Substitutions in a minibinder against a Rhodospirillales PAS domain-containing protein

The target is a PAS domain-containing protein from Rhodospirillales.

Target sequence, possibly a single domain of the protein: MVSVESINREPDWLPGAGPRLREIYAYWLARCRDGRPPRRADIDPLDIPRLLSRLIIVDLVPDERRFVYRLVGTKEVEVRGFDPTGKSVGEDFIGPSREDALSWYERTVRTMTPQFDARPYLSTNCKWINDATLFLPLSDDGESVNRVLVFTESTPNTRRRG

Starting minibinder, 89 residues: MKVKLKDKKPLKEVKKYIKEIEKKGKEYIKKGDEDYVEKLFSLYNKYLDKLKKKFPKNFEKIKEVFYQEFEELLEKLRKFKKEVEKEKQ

Backbone model:
Amino acid sequence: MVSVESINREPDWLPGAGPRLREIYAYWLARCRDGRPPRRADIDPLDIPRLLSRLIIVDLVPDERRFVYRLVGTKEVEVRGFDPTGKSVGEDFIGPSREDALSWYERTVRTMTPQFDARPYLSTNCKWINDATLFLPLSDDGESVNRVLVFTESTPNTRRRG
Amino acid sequence: MKVKLKDKKPLKEVKKYIKEIEKKGKEYIKKGDEDYVEKLFSLYNKYLDKLKKKFPKNFEKIKEVFYQEFEELLEKLRKFKKEVEKEKQ
Repeated sequence: MVSVESINREPDWLPGAGPRLREIYAYWLARCRDGRPPRRADIDPLDIPRLLSRLIIVDLVPDERRFVYRLVGTKEVEVRGFDPTGKSVGEDFIGPSREDALSWYERTVRTMTPQFDARPYLSTNCKWINDATLFLPLSDDGESVNRVLVFTESTPNTRRRG
Repeated sequence: MKVKLKDKKPLKEVKKYIKEIEKKGKEYIKKGDEDYVEKLFSLYNKYLDKLKKKFPKNFEKIKEVFYQEFEELLEKLRKFKKEVEKEKQ
């Protein structure tokens, strides 16, 4: 269950977040109701057109796939070299590991609050990558997360997360 | 600044696909399809793959032009959606 105090409190990471992360967070927050995450119907990705290229929407599904890509921004597809829509996060992730990627989604579902990952990781080219990824829950029933908005802001030459 | 294509065959194909996406997007919006943005991106990615197969040599430039055209289309559809919502009030 999401508490009103949890969503209404300014996150510790917000002052250090880049401008696009701050913009999508503000958009999401404005659509929360009674301290609960927005419904999918409260979100129109065309309201934030400048952010769309790096936006991902993931559904929670009741089968073994669990987290399925439903919208993958054009820059995120470019990074992967293919469109992962319809596949699971467990099949097609970017980041340090499958388990790490899934753990952020699980934490978002469990807490029903924004999750922020700014940890550097080592790329396959042995370069340090500094991605900042925001996970924003959506809840159609107000009691459980059924979708997650994901947005990554990168420094130059970084790899993307799924 | 906008990236331009000098070869007319890829540009014609890009414009064709953008028109097809626009037609479908307006249909989705009129129907009140909740997942219309997801469907627009699915069409975009499908047509991008077709462009890659048809014009592999110039694909990087074609990709940039197609993306620019798609972004302009998304803004057009955002305005269209607002007009549809006003007419339903």

All structures and binding outcomes described here come from computation rather than experiment.

In round 1, E38W leaves the design a weaker predicted binder. On binder helix 2, E38 forms a salt bridge with target R40 and lies against target R70 and L71. Tryptophan keeps the packing but cannot form the bridge, and target R40 pairs with binder E34 and D35 instead. Farther away, binder R78 loses its hydrogen bond to the backbone of target L46, so the bulky ring may disturb the wider fit. The starting design remains the incumbent.

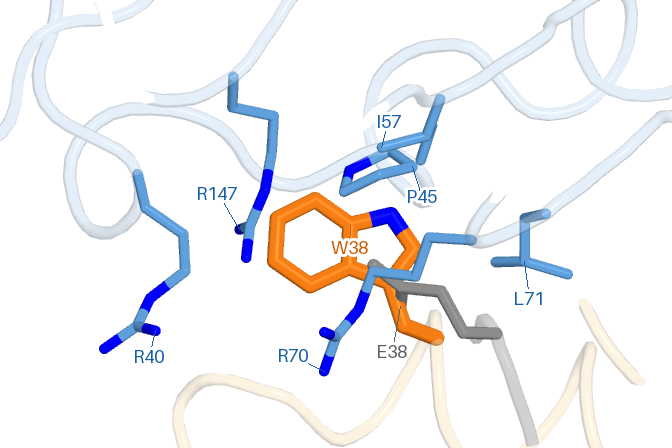
E38W beside target R40, R70 and L71, with the old side chain in gray, the new one in orange and target residues in blue. Each close-up shows one of several predicted models, with close polar atoms joined by dashes; a bond that most other predictions lack is treated as absent in the text.

For N45Y, in round 2, the model reports improved binding to the target. Binder N45, on helix 2, hydrogen-bonds to target D83. Tyrosine gives up that bond but still touches D83, while also resting against target T74 and V77 and hydrogen-bonding to the backbone of target V72 and T74. Its longer reach, with a ring for packing and a hydroxyl for the backbone, probably outweighs the accompanying loss of contact between binder F41 and target G73 and T74. N45Y is carried forward.

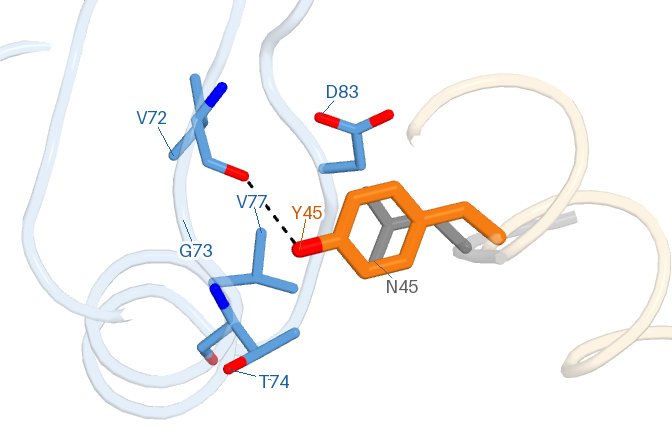
N45Y with target V72, G73, T74, V77 and D83.

According to the round 3 prediction, E34Q/E38R/R78I makes the binder far worse at holding the target. In the incumbent, loop residue E34 forms a salt bridge with target R147, binder E38 pairs with target R40, and binder R78 on helix 3 hydrogen-bonds to the backbone of target L46. The new side chains could not make these bonds, but the variant cannot be placed reliably on the target, and no single substitution can be blamed. The set is discarded.

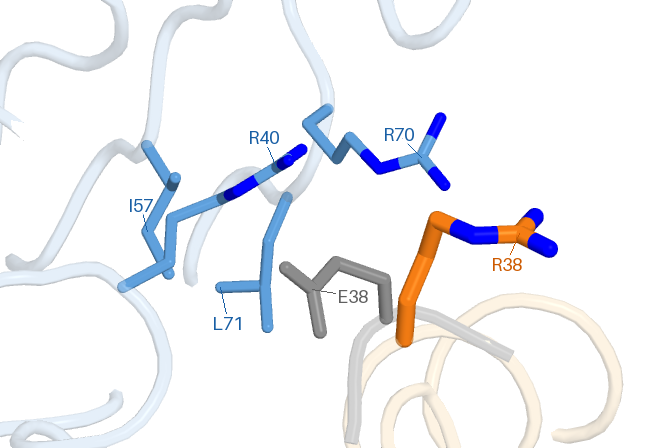
E38R with target R40, I57, R70 and L71.

Round 4 assesses L74V, and the variant is predicted to bind less strongly than the incumbent. Binder L74, on helix 3, rests on target L46, whereas valine touches target L52 instead. The salt bridge from binder E34 to target R147 also disappears. Both side chains are hydrophobic, which suggests that leucine's extra length or its greater preference for helices is what matters. L74 stays.

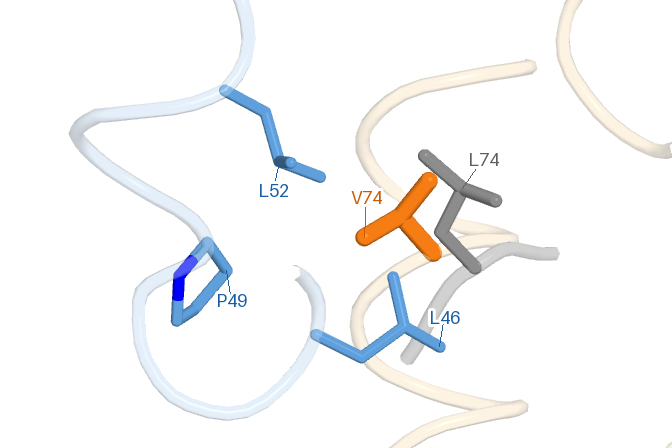
L74V with target L46, P49 and L52.

Set against the incumbent in round 5, D35F is far weaker in modelled binding. Binder D35 sits in a loop and forms a salt bridge with target R40. Phenylalanine removes the charge next to a basic patch, a plausible cause of the loss, although the model gives no dependable arrangement of the complex in which to check this. The substitution is dropped.

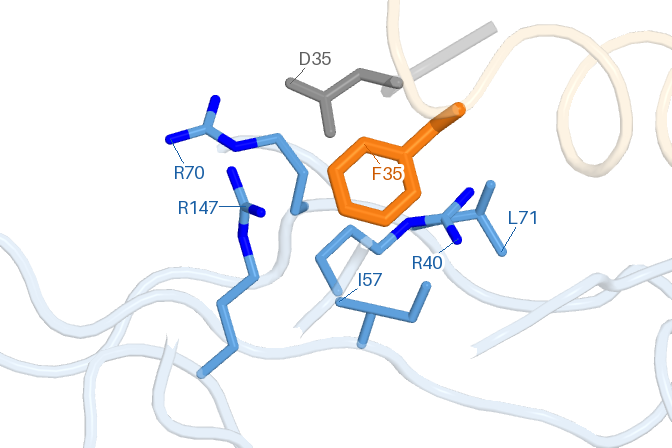
D35F with target R40, R70 and R147.

In round 6, Y67N registers essentially no change in computed affinity. Binder Y67, on helix 3, lies against target T74, which the smaller asparagine only grazes. Elsewhere, binder R78 gains contact with target P49, and binder E34 loses its bridge to target R147. The aromatic ring appears dispensable, but its removal brings no clear benefit and the incumbent stands.

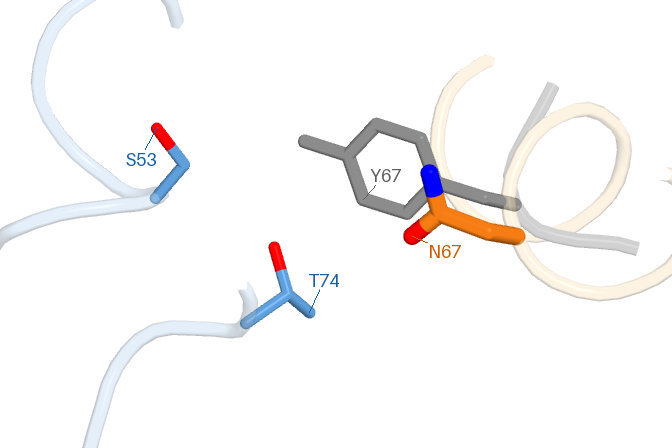
Y67N with target S53 and T74.

In round 7, F41M leaves the design a weaker binder in the model. Binder F41 projects from helix 2 onto target L52 and L71. Methionine touches target G73 instead, while binder V37 picks up target L52 and the bridge from binder E34 to target R147 is lost. A flexible, narrow side chain seems to cover the target's leucines less well than a broad ring. F41 is retained.

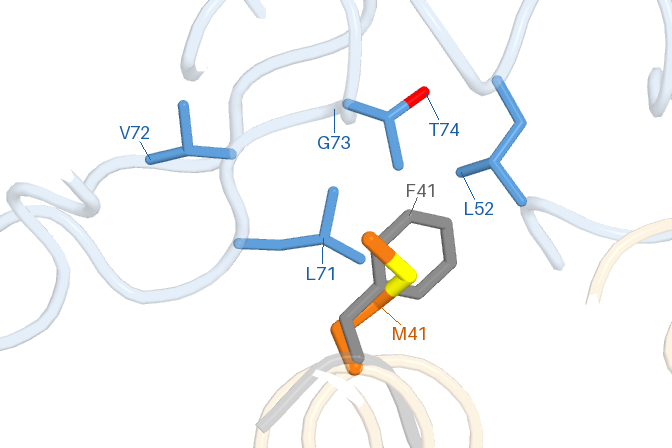
F41M with target L52, L71 and G73.

Model output for K63Q/Y67N/R78Q, in round 8, indicates improved binding. All three positions lie on binder helix 3. Q63 settles against target E78, which lysine scarcely reached, and N67 maintains contact with target T74. Binder Q78 keeps arginine's interactions with target L46, adding a hydrogen bond to the backbone of target D47 and packing against target P49. Binder F41 and F70 gain contact with target G73 and T74, respectively, while binder E34 loses its links to target R40 and R147 and its unfavorable proximity to target D140. The glutamine amide looks well suited to the backbone around target L46, but the gain cannot be assigned to one substitution, and Y67N alone was neutral. All three are carried forward.

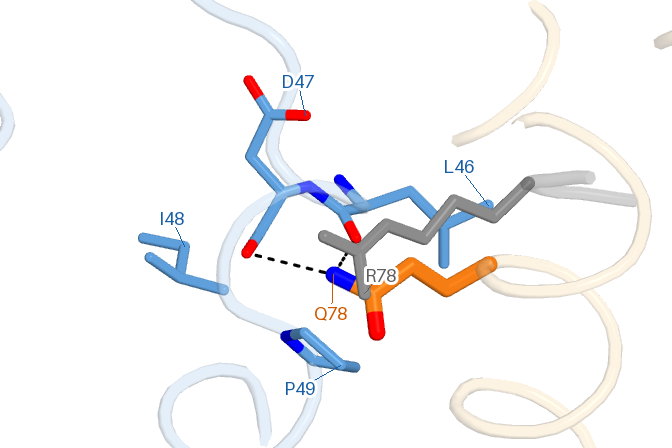
R78Q with target L46, D47, I48 and P49.

By the round 9 prediction, Y28W makes the binder no better or worse at holding the target. Position 28 is on binder helix 1, where neither aromatic side chain touches the target consistently. A hydrogen bond appears between binder N67 and target E78 without evident benefit, and Y28W is not adopted.

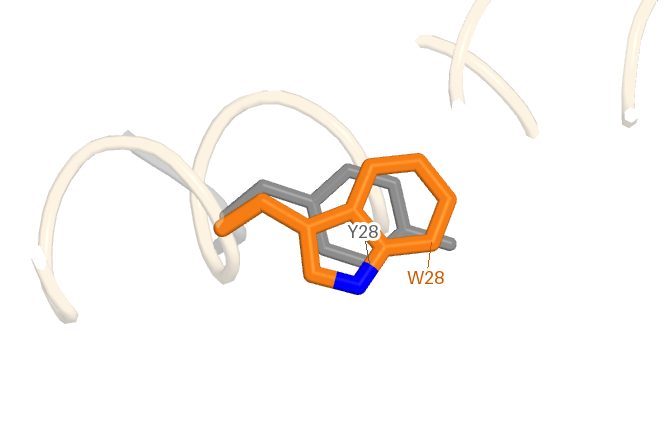
Y28W, with no target residue near enough to be drawn.

Round 10 examines Y36V/F41M/Q78K, a variant expected to bind less strongly than the incumbent. Binder Y36, on helix 2, hydrogen-bonds to target D44 and lies against D44 and L46, and valine keeps none of this. Binder M41 touches target G73 and T74 but relinquishes L52, L71 and V72. Binder K78 still reaches target D47 and P49 but lets go of L46. Although binder V37 gains contact with target L46, L52 and L71, it apparently cannot compensate. Any of the substitutions may contribute, and none is kept.

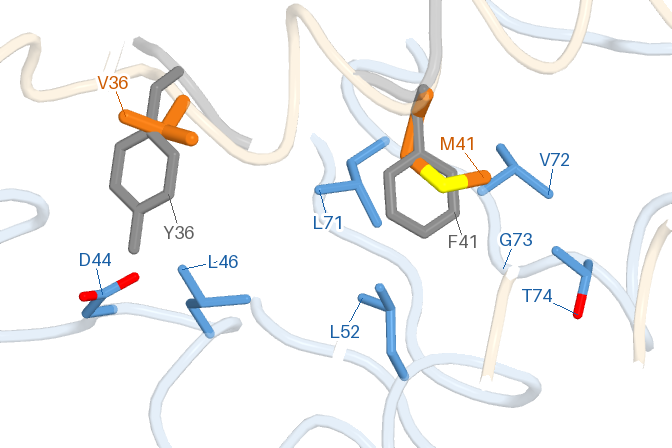
F41M and Y36V with target D44, L46, L52, L71 and G73.

Compared with the incumbent in round 11, E38R gives stronger predicted binding. The substitution removes the salt bridge to target R40 and places binder R38 against the like-charged target R70, so charge pairing does not explain the result. Meanwhile, binder V37 gains contact with target L71 and binder Y45 gains hydrogen bonds to the backbone of target G73 and T74. Binder E64 no longer sits close to the acidic target E78, though target T74 loses packing from binder N67 and a hydrogen bond from binder E71. One reading is that a long, flexible arginine lets helix 2 seat better than glutamate or rigid tryptophan does. E38R joins the incumbent, and its success suggests that the round 3 loss arose from the accompanying substitutions or the earlier background.

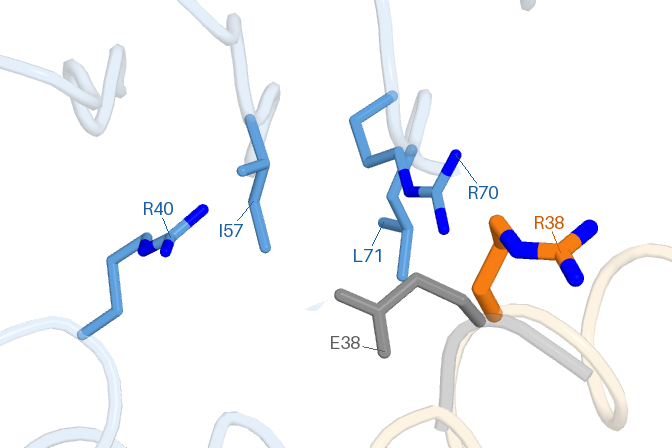
E38R shown among target R40, I57, R70 and L71.

In round 12, R38E/F41M/E72D registers a large fall in computed affinity. Binder E38 recovers its salt bridge with target R40, binder M41 loses phenylalanine's contact with target L52, and position 72 on binder helix 3 has no lasting contact before or after. Binder Y45 loses its backbone bonds to target G73 and T74 along with its packing against T74. The restored bridge evidently does not offset the combined changes, and the set is rejected.

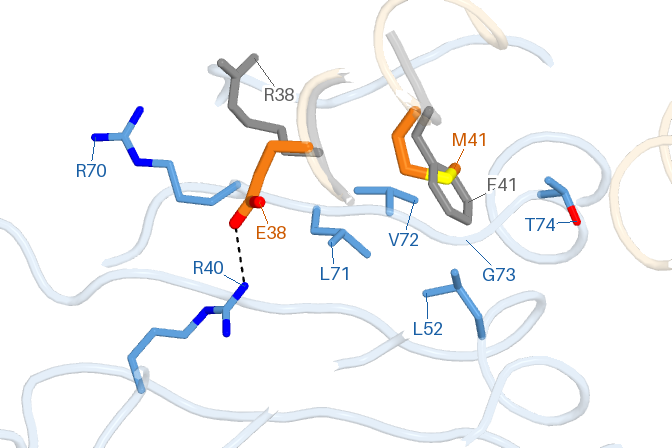
F41M and R38E with target R40, L52, R70, L71 and G73.

In round 13, P10E leaves the design a weaker predicted binder. Neither proline nor glutamate at this site on binder helix 1 engages the target steadily, so direct contacts offer no explanation. Binder V37 loses target L71 and binder Y45 loses its backbone bonds to target G73 and T74, which may reflect an indirect shift of helix 2. P10 stays.

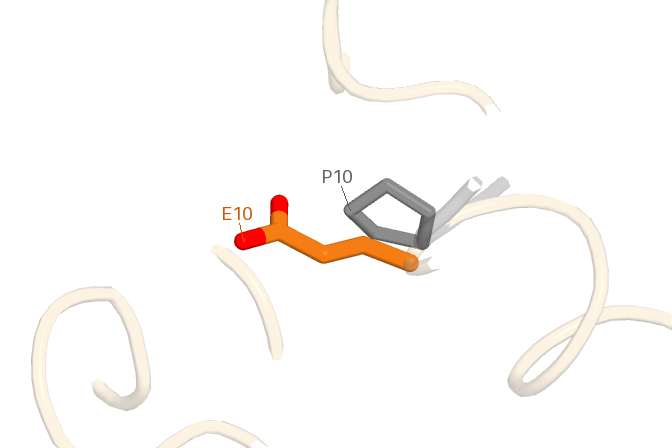
P10E, with no target residue within drawing range.

For F41M alone, in round 14, the model reports severely impaired binding. Binder F41 now covers target L52, L71 and G73, whereas methionine touches only G73 and T74. Binder R38 stops packing against target R70, and binder Y45 loses both its packing and its backbone bond at target T74, although binder L74 gains target L52. As in round 7, the ring seems to anchor helix 2 on the target's leucines, and its removal could be enough to account for the fall in round 12. The incumbent is unchanged.

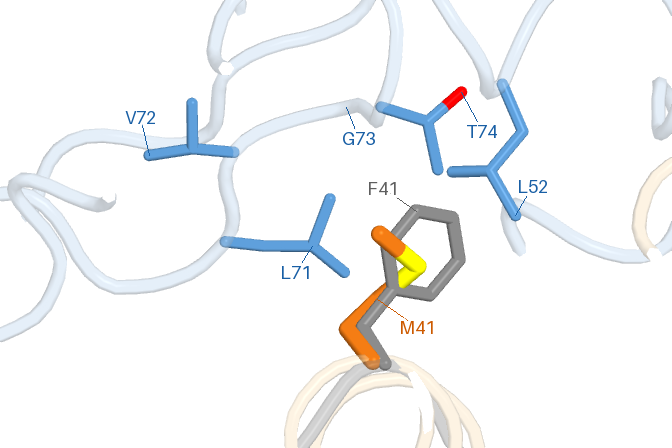
F41M with target L52, L71, V72, G73 and T74.

According to the round 15 prediction, K2R/K4Y/S42A makes the binder worse at holding the target. Binder positions 2 and 4 lie in the N-terminal loop and position 42 on helix 2, and none has a persistent target contact in either design. Binder V37 loses target L71, while target T74 loses packing from binder Y45 and a hydrogen bond from binder N67. The effect is presumably indirect and its source is unresolved. These substitutions are dropped.

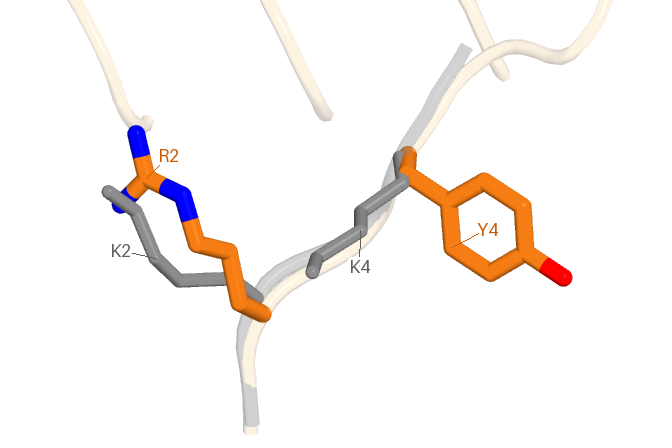
K2R and K4Y, with no target residue close enough to appear.

Round 16 assesses D35F/Y44H/F70L, and the variant is predicted to bind about as strongly as the incumbent. Binder D35 by now pairs with target R70, and phenylalanine forfeits that bridge without finding another partner. Binder Y44 on helix 2 and F70 on helix 3 both lie against target T74, which their replacements only brush. Possibly in compensation, binder N67 trades its hydrogen bond to target T74 for packing there and a bond to target E78, and binder K81 reaches target L46. The contrast with round 5 suggests that the cost of D35F depends on the surrounding sequence. The incumbent is retained.

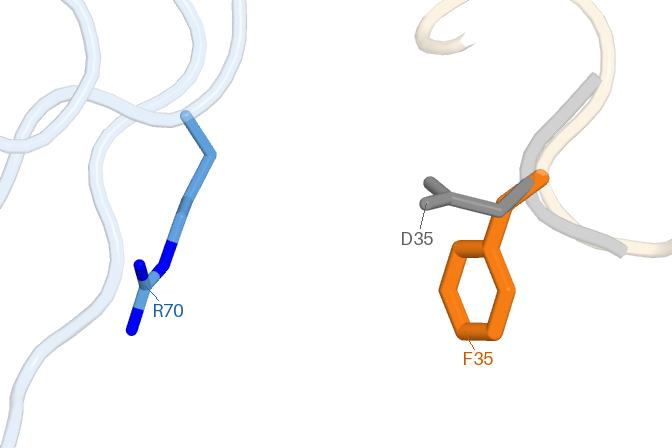
D35F with target R70.

The best design overall is the one from round 11, carrying E38R/N45Y/K63Q/Y67N/R78Q. It is predicted to bind far better than the starting design, and its interface is modelled with confidence.

Final sequence: MKVKLKDKKPLKEVKKYIKEIEKKGKEYIKKGDEDYVRKLFSLYYKYLDKLKKKFPKNFEKIQEVFNQEFEELLEKLQKFKKEVEKEKQ

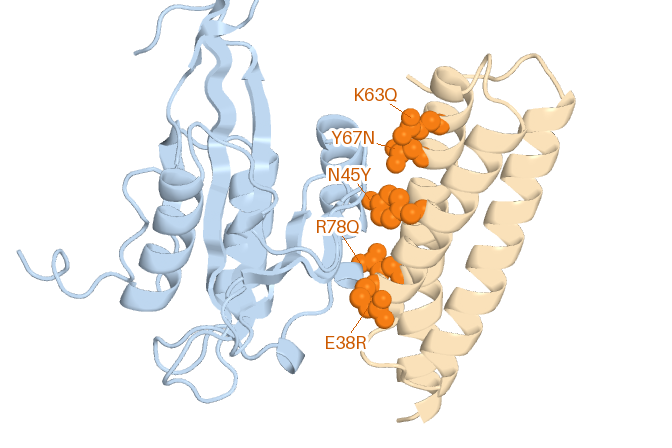
The whole final complex, with the target in pale blue, the binder in pale orange and side chains that differ from the start as orange spheres.

Against this target, the predictions favor a binder that covers hydrophobic side chains and hydrogen-bonds to the backbone beside them. On binder helix 2, the clearest preferences are phenylalanine at 41, over target L52, L71 and G73, and tyrosine at 45, reaching the backbone of target V72, G73 and T74. Arginine is favored at binder position 38 in the final background, despite the nearby target R70. Binder Y36 and V37 extend this face over target D44, P45, L46 and L71, though neither is tested alone.

On binder helix 3, the predictions favor leucine at 74 against target L46 and, as a group, neutral amides at 63, 67 and 78, which meet target E78, target T74 and the backbone of target L46 and D47, respectively. Salt bridges from binder D35, E75 and K81 to target R70, R50 and D44 complete the modelled interface, while the rings at binder positions 44 and 70 appear more replaceable. The substitutions to avoid are F41M above all, then E38W, L74V and, in at least one background, D35F. Changes away from the interface bring no predicted gain here and can weaken modelled binding, as P10E does.